Designing a nanobody against a polymerase nucleotidyl transferase domain-containing protein

The target is a polymerase nucleotidyl transferase domain-containing protein: MKEIKEITKKDVQDAEIYLYGSVVEGDYSIGLSDIDVAIVSDVFEDRNRKLEFFGKITKKFFDSPFEFHILTKKEWKMSKRFIRKYRRLDLIT

The starting nanobody, numbered sequentially along its chain: EVQLLESGGGEVQPGGSLRLSCAASGFPIFLKVMSWYRQAPGKQREWVSHIDTDGITEYAESVKGRFTISRDNAKNTLYLQMSSLRAEDTAVYYCARLRRGSVTEISVWGQGTLVTVKP

Folding the sequences together gives this model.
Amino acid sequence: MKEIKEITKKDVQDAEIYLYGSVVEGDYSIGLSDIDVAIVSDVFEDRNRKLEFFGKITKKFFDSPFEFHILTKKEWKMSKRFIRKYRRLDLIT
Amino acid sequence: EVQLLESGGGEVQPGGSLRLSCAASGFPIFLKVMSWYRQAPGKQREWVSHIDTDGITEYAESVKGRFTISRDNAKNTLYLQMSSLRAEDTAVYYCARLRRGSVTEISVWGQGTLVTVKP
């Protein structure tokens, strides 16, 4: 988790990072659990920036339980309507 | 919790049309590859169609030109518009969410909705 934050903030300083999915919601079974990671910034309105960052993060976390979603703020606002529980990674106390 | 709930199944005459709906809860449908499968009596469950996160669609050859997959992101609902229905389309139809990085593995199944095309 710390590495996701470091890589993201180095490339996209204003990014917000959210965790959700079956593990975060407590609805998982062994072998089927996943962690959805939303990486949110309006720099991703540029499709080339979105694709470049997606390739970078997925290559780094190859064969991990993470599924990355590279989103604008508008896309994240729409997504939140359908997510029961999420946690913000980039505001660790 | 994550759920998929199909509706719109029923009996229809050959050549008829039906629209299946799949209401998703617990996740945003447009961030996952979504698909329709069907299972006829005595047969294995088979892939019918999918729509990816970019809205690109694909269809099994047996339904191409007759079925249309779509979604409404604001309603978080997946659709299958079926037309020119035939007896061999009789099956239980399932809404499914693909597992990340897979074209074949399903992470969530719906309960199914029965479509019967009368002989």
């Amino acid at each position: 988790m710390k590495e996701i934050k470091e890589i993201t903030k180095k490339d996209v300083q204003d990014a917000e990072i959210y965790l959700y999915g079956s593990v975060v919601e407590g609805d998982y079974s062994i072998g089927l659990s996943d962690i959805d990671v939303a990486i949110v910034s309006d720099v991703f309105e540029d499709r080339n920036r979105k694709l470049e960052f997606f390739g970078k993060i997925t290559k780094k976390f190859f064969d991990s339980p993470f599924e990355f979603h590279i989103l604008t703020k508008k896309e994240w606002k729409m997504s939140k309507r359908f997510i029961r529980k999420y946690r913000r990674l980039d505001l660790i106390t | 919790e994550v759920q998929l709930l199909e509706s719109g199944g029923g009996e229809v005459q050959p050549g008829g049309s039906l629209r299946l709906s799949c209401a998703a809860s617990g996740f945003p449908i447009f961030l996952k590859v979504m698909s329709w499968y069907r299972q006829a009596p005595g047969k294995q469950r088979e892939w019918v169609s999918h729509i990816d996160t970019d809205g690109i669609t694909e269809y099994a050859e047996s339904v191409k030109g007759r079925f249309t997959i779509s979604r409404d992101n604001a309603k978080n609902t997946l659709y299958l518009q079926m037309s020119s229905l035939r007896a061999e389309d009789t099956a239980v139809y399932y809404c499914a969410r693909l597992r990340r990085g897979s074209v074949t593995e399903i992470s969530v199944w719906g309960q199914g909705t029965l479509v019967t095309v009368k002989p």

All structures and binding effects here are computed predictions, not experimental findings.

Q: Does P28R weaken or strengthen the binder's predicted grip on the target?

A: It weakens it. The binder's Pro28, in CDR1, nestles against target Ser79, Phe82 and Ile83, where a helix ends. With arginine, no reliable bound arrangement emerges, suggesting that a long, charged side chain cannot replace the compact ring. The starting design remains the current lead.

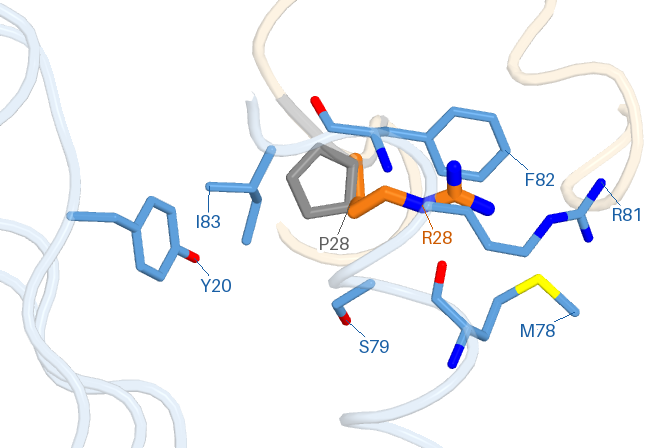
P28R overlaid on the earlier pose near target Ser79, Phe82 and Ile83, with the old side chain gray, the new one orange and target residues blue. Each close-up shows one of several predicted models, with close polar atoms joined by dashes; a bond that most other predictions lack is treated as absent in the text.

Q: Is G101Y likely to hurt the interaction?

A: No, it is expected to help. The binder's Gly101, in CDR3, makes no lasting contact. Tyrosine reaches target Phe54 and Thr58 on a helix and Glu67 on a strand, and hydrogen-bonds to the Phe68 backbone, plausibly anchoring the loop. Binder Phe30 also gains contact with target Phe82. This mutant becomes the current lead.

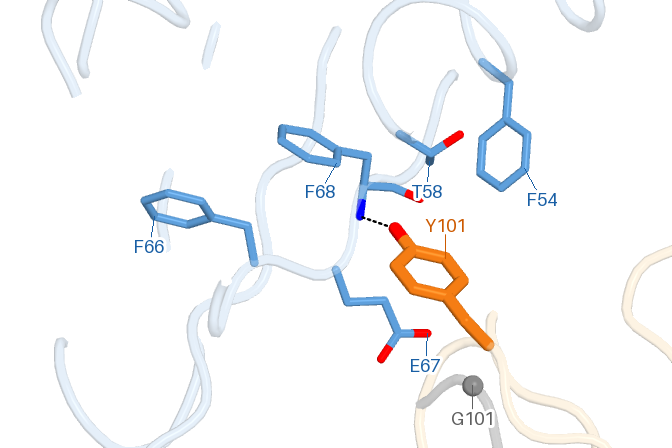
G101Y with target Phe54, Thr58, Glu67 and Phe68.

Q: Is the P28R+L31I mutant predicted to strengthen or weaken binding?

A: It is predicted to weaken it greatly. In the current lead, Pro28 meets the target's helix end, while Leu31 rests on target strand residues His69 and Leu71. The mutant cannot be placed with confidence. P28R already hurts alone, so the share due to L31I is unknown.

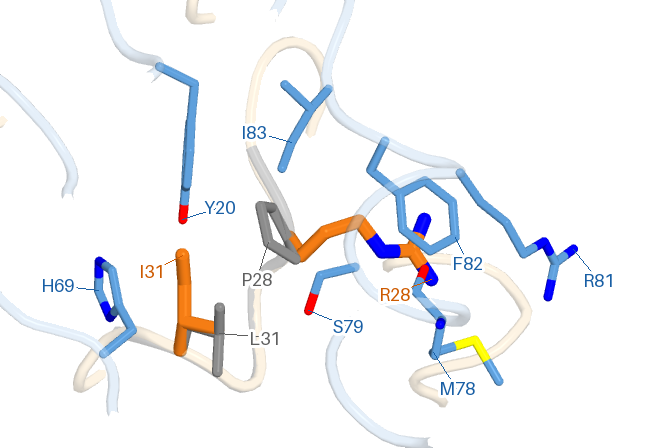
P28R+L31I overlaid on the earlier pose, with target His69, Ser79, Phe82 and Ile83.

Q: After K32S, does the binder hold the target more or less avidly?

A: Far less avidly, the prediction says. Lys32, in the binder's CDR1, forms salt bridges with target Asp36 and Glu67. Serine is short and neutral, and losing that charge pairing probably explains why no convincing complex appears.

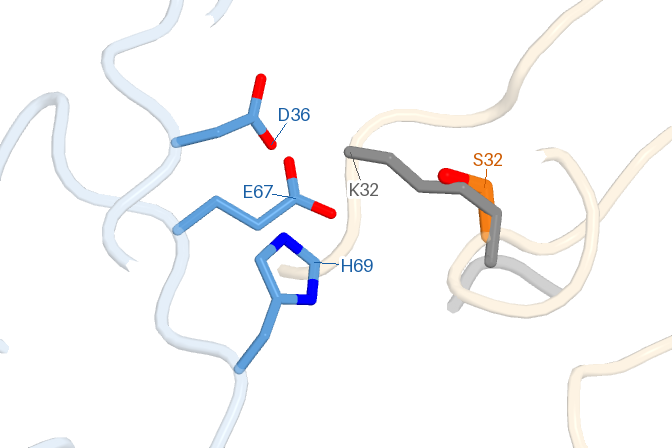
K32S with target Asp36, Glu67 and His69.

Q: Does S107D weaken the interaction?

A: No, the modelled interaction is essentially unaffected. The binder's Ser107, in CDR3, has no regular partner. Aspartate sits near the similarly charged target Asp34, and binder Phe30 loses contact with target Phe82, apparently at little cost. The change is not kept.

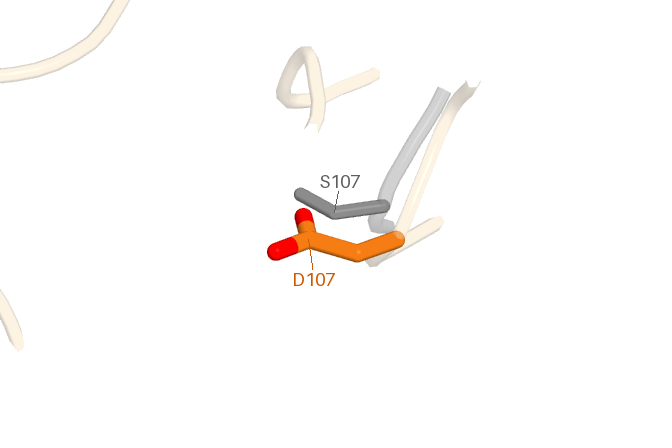
S107D, with no target residue close enough to draw.

Q: Does Y101G+V103P weaken or strengthen the predicted grip?

A: It weakens it. Glycine gives up the tyrosine's contacts with target Phe54, Thr58, Glu67 and Phe68. Binder Arg100 gains a hydrogen bond to the target's Phe66 backbone but leaves Pro65. Binder position 103 makes no consistent contact either way, so the missing tyrosine is the likelier cause, though the changes are not separated here.

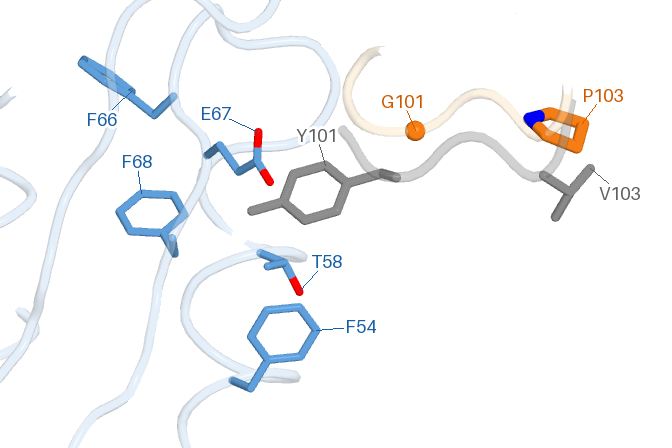
Y101G+V103P with target Phe54, Thr58, Glu67 and Phe68.

Q: Is P28E likely to hurt the interaction?

A: Yes, it is predicted to hurt badly. Proline's fit against target Ser79, Phe82 and Ile83 gives way to an uncertain placement. Both charges now fare poorly here, which points to the loss of proline's shape and rigidity rather than the sign of the charge.

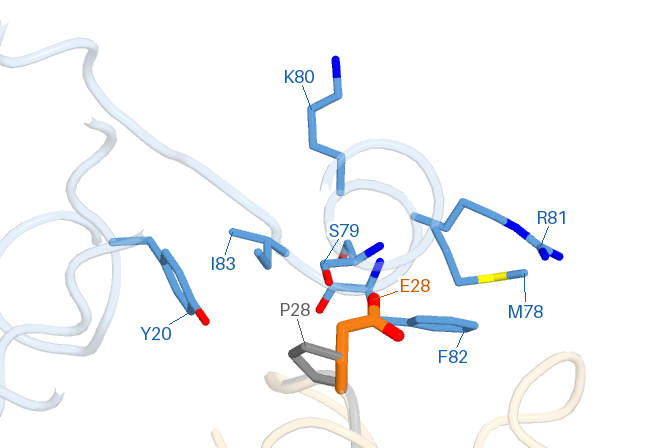
P28E overlaid on the earlier pose, with target Ser79, Phe82 and Ile83.

Q: Is the Y101F mutant predicted to strengthen or weaken binding?

A: It is predicted to weaken it. Phenylalanine keeps the ring that lies against target Phe54, Thr58 and Glu67 in the current lead, yet yields no dependable complex. Only the hydroxyl is missing, so its hydrogen bond to the target's Phe68 backbone probably matters.

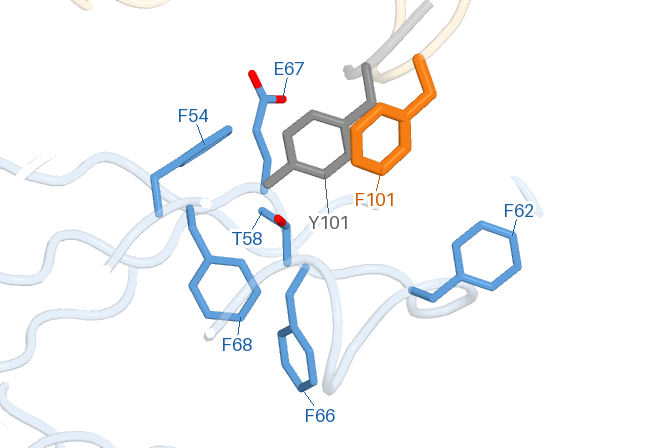
Y101F with target Phe54, Thr58, Glu67 and Phe68.

Q: After K32R+Y101G, does the binder hold the target more or less avidly?

A: Much less avidly, as computed. The changes replace the lysine that bridges target Asp36 and Glu67 and remove the CDR3 tyrosine, leaving the binding arrangement unresolved. Arginine keeps the positive charge in a different shape, but whether it would be tolerated alone is unknown.

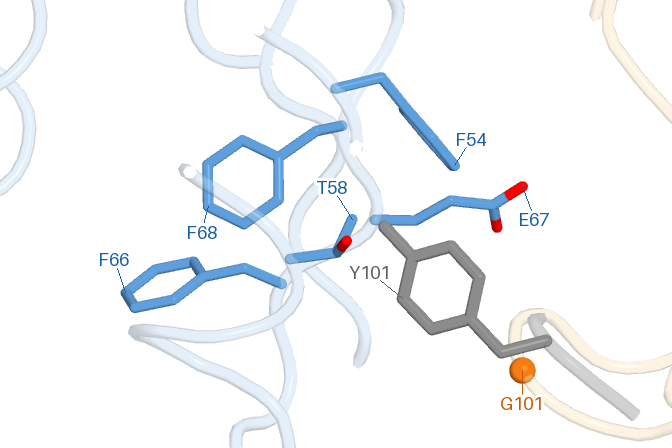
The Y101G change overlaid on the earlier pose, with target Phe54, Thr58, Glu67 and Phe68.

Q: Does G26D weaken the interaction?

A: No, the predicted interaction tightens. The binder's Gly26, in CDR1, only grazes target Glu25 and Phe82. Aspartate does the same and also brushes Arg84 in a target loop. Attraction to that arginine may help, but such faint contacts do not settle the reason. This mutant becomes the current lead.

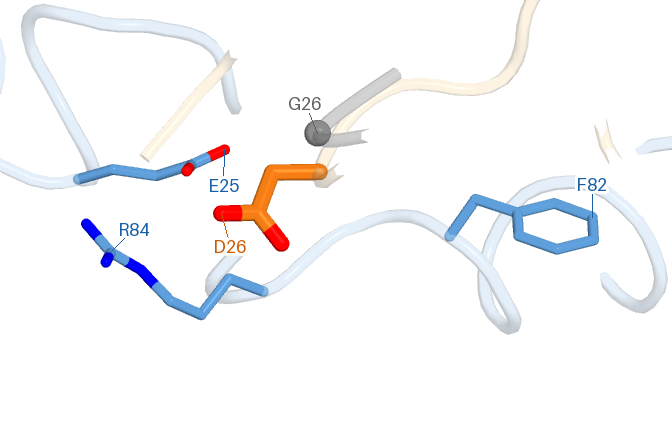
G26D with target Glu25, Phe82 and Arg84.

Q: Does R100E weaken or strengthen the predicted grip?

A: It weakens it sharply. Arg100, in the binder's CDR3, lies along target Asp34, Pro65 and Glu67, with a salt bridge to Asp34 and a hydrogen bond to the Ser64 backbone. Glutamate gives no trustworthy placement, probably because this acidic patch repels it.

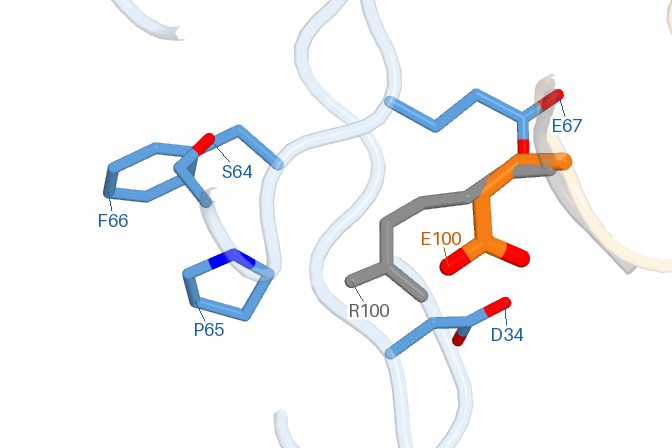
R100E with target Asp34, Ser64, Pro65 and Glu67.

Q: Is L98G+R100K likely to hurt the interaction?

A: No, the pair is predicted to help. Lysine keeps the contacts with target Asp34 and Glu67 and the bond to the Ser64 backbone, but loses the Pro65 contact and the salt bridge. Binder Arg99 now pairs with Asp34 instead. Position 98, also in CDR3, has no stable contact before or after. The loop may rearrange favorably, though neither change can be credited alone. This mutant becomes the current lead.

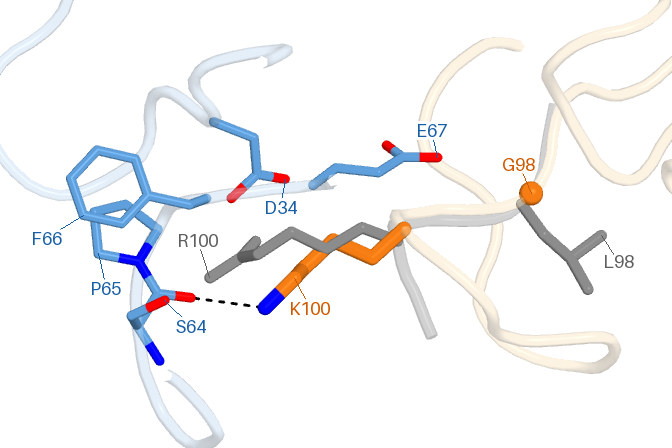
L98G+R100K with target Asp34, Ser64, Pro65 and Glu67.

Q: Is the P28F mutant predicted to strengthen or weaken binding?

A: It is predicted to weaken it severely. Phenylalanine still meets target Ser79 and Phe82 but trades Ile83 for Met78. Meanwhile binder Phe30 loses its hold on Met78, Ser79 and Phe82. Hydrophobicity alone seems insufficient, and proline may shape the loop so that Phe30 can settle.

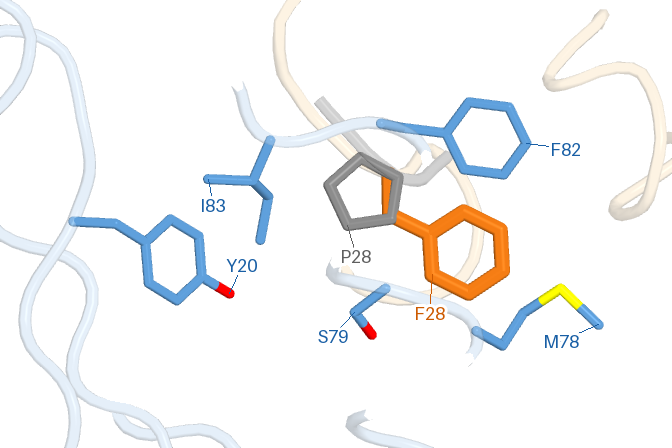
P28F with target Met78, Ser79, Phe82 and Ile83.

Q: After P28S, does the binder hold the target more or less avidly?

A: Less avidly, by prediction. Serine hydrogen-bonds to target Ser79 but leaves Phe82 and Ile83. Binder Leu31 gains contact with Ser79, while binder Phe30 shifts from target Met78, Ser79 and Phe82 to Glu75. Even a small replacement appears to disturb the arrangement that proline supports.

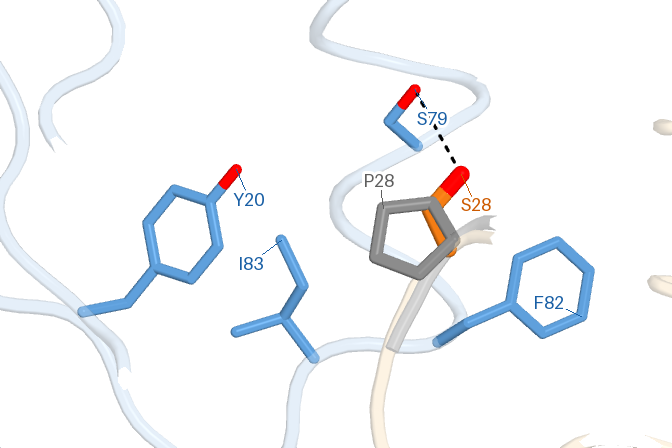
P28S with target Ser79, Phe82 and Ile83.

Q: Does K100R+Y101G weaken the interaction?

A: Yes, it weakens the modelled interaction. Arginine hydrogen-bonds to the target backbone at Phe62, Ser64 and Phe66 and engages Glu67, but no longer meets Asp34. Glycine merely skims Glu67, and binder framework residue Ala74 loses its backbone hydrogen bond to target Arg81. The added bonds apparently cannot offset these losses.

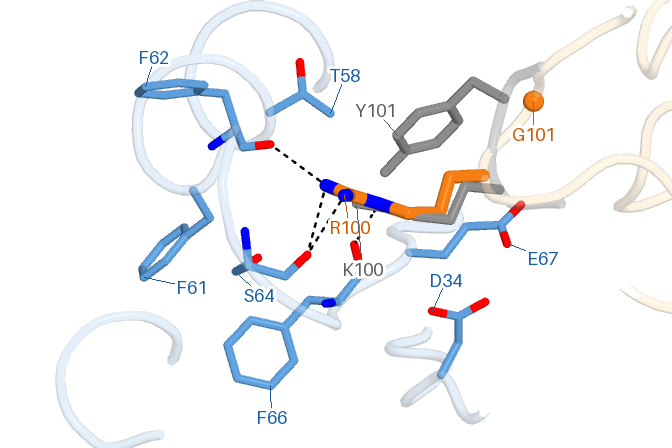
K100R+Y101G with target Asp34, Phe62, Ser64, Phe66 and Glu67.

Q: Does D26V weaken or strengthen the predicted grip?

A: It weakens it. Both side chains lightly touch target Glu25 and Phe82, but valine brushes Ile83 instead of Arg84. That fits a useful attraction between aspartate and arginine, although the contacts are too slight to establish it. Asp26 stays in the binder.

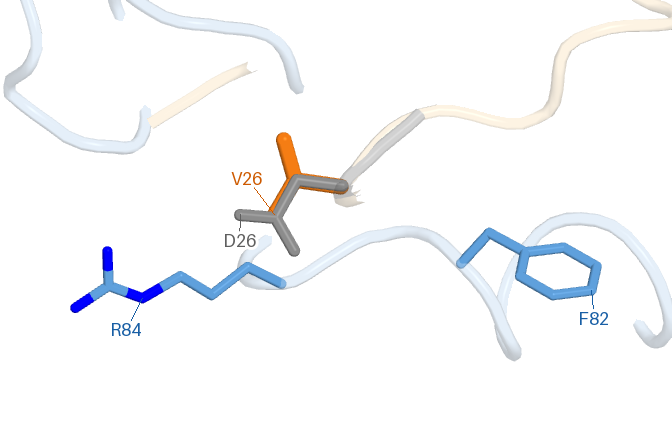
D26V with target Phe82 and Arg84.

The best design overall carries G26D+L98G+R100K+G101Y. Its interface is confidently modelled, and it is predicted to bind far better than the start.

Final sequence: EVQLLESGGGEVQPGGSLRLSCAASDFPIFLKVMSWYRQAPGKQREWVSHIDTDGITEYAESVKGRFTISRDNAKNTLYLQMSSLRAEDTAVYYCARGRKYSVTEISVWGQGTLVTVKP

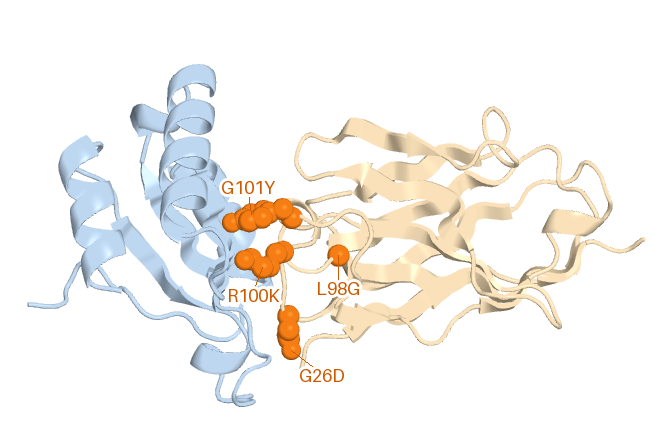
The whole final complex, with the target pale blue, the binder pale orange and side chains that differ from the start as orange spheres.

In the binder's CDR1, the predictions favor proline at 28 against target Ser79, Phe82 and Ile83, and lysine at 32 bridging target Asp36 and Glu67. Aspartate does better than glycine or valine at 26, near target Arg84. In CDR3, they favor tyrosine at 101, with both ring and hydroxyl, and a positive side chain at 100 beside target Asp34. The best combination tried there is Lys100 with Gly98, where Arg99 supplies the salt bridge.

Other binder residues support the modelled interface but are never changed alone. Phe30 and Leu31 offer hydrophobic side chains to the target's helix and strand, Phe27 pairs backbone to backbone with target Phe82, Asp54 bridges to target Arg47, and framework Ala74 and Asn76 meet target Arg81 and Phe82. The predictions argue against replacing the binder's Pro28 with charged, aromatic or small polar residues, shortening Lys32 to serine, making position 100 acidic, or trimming Tyr101 even by its hydroxyl.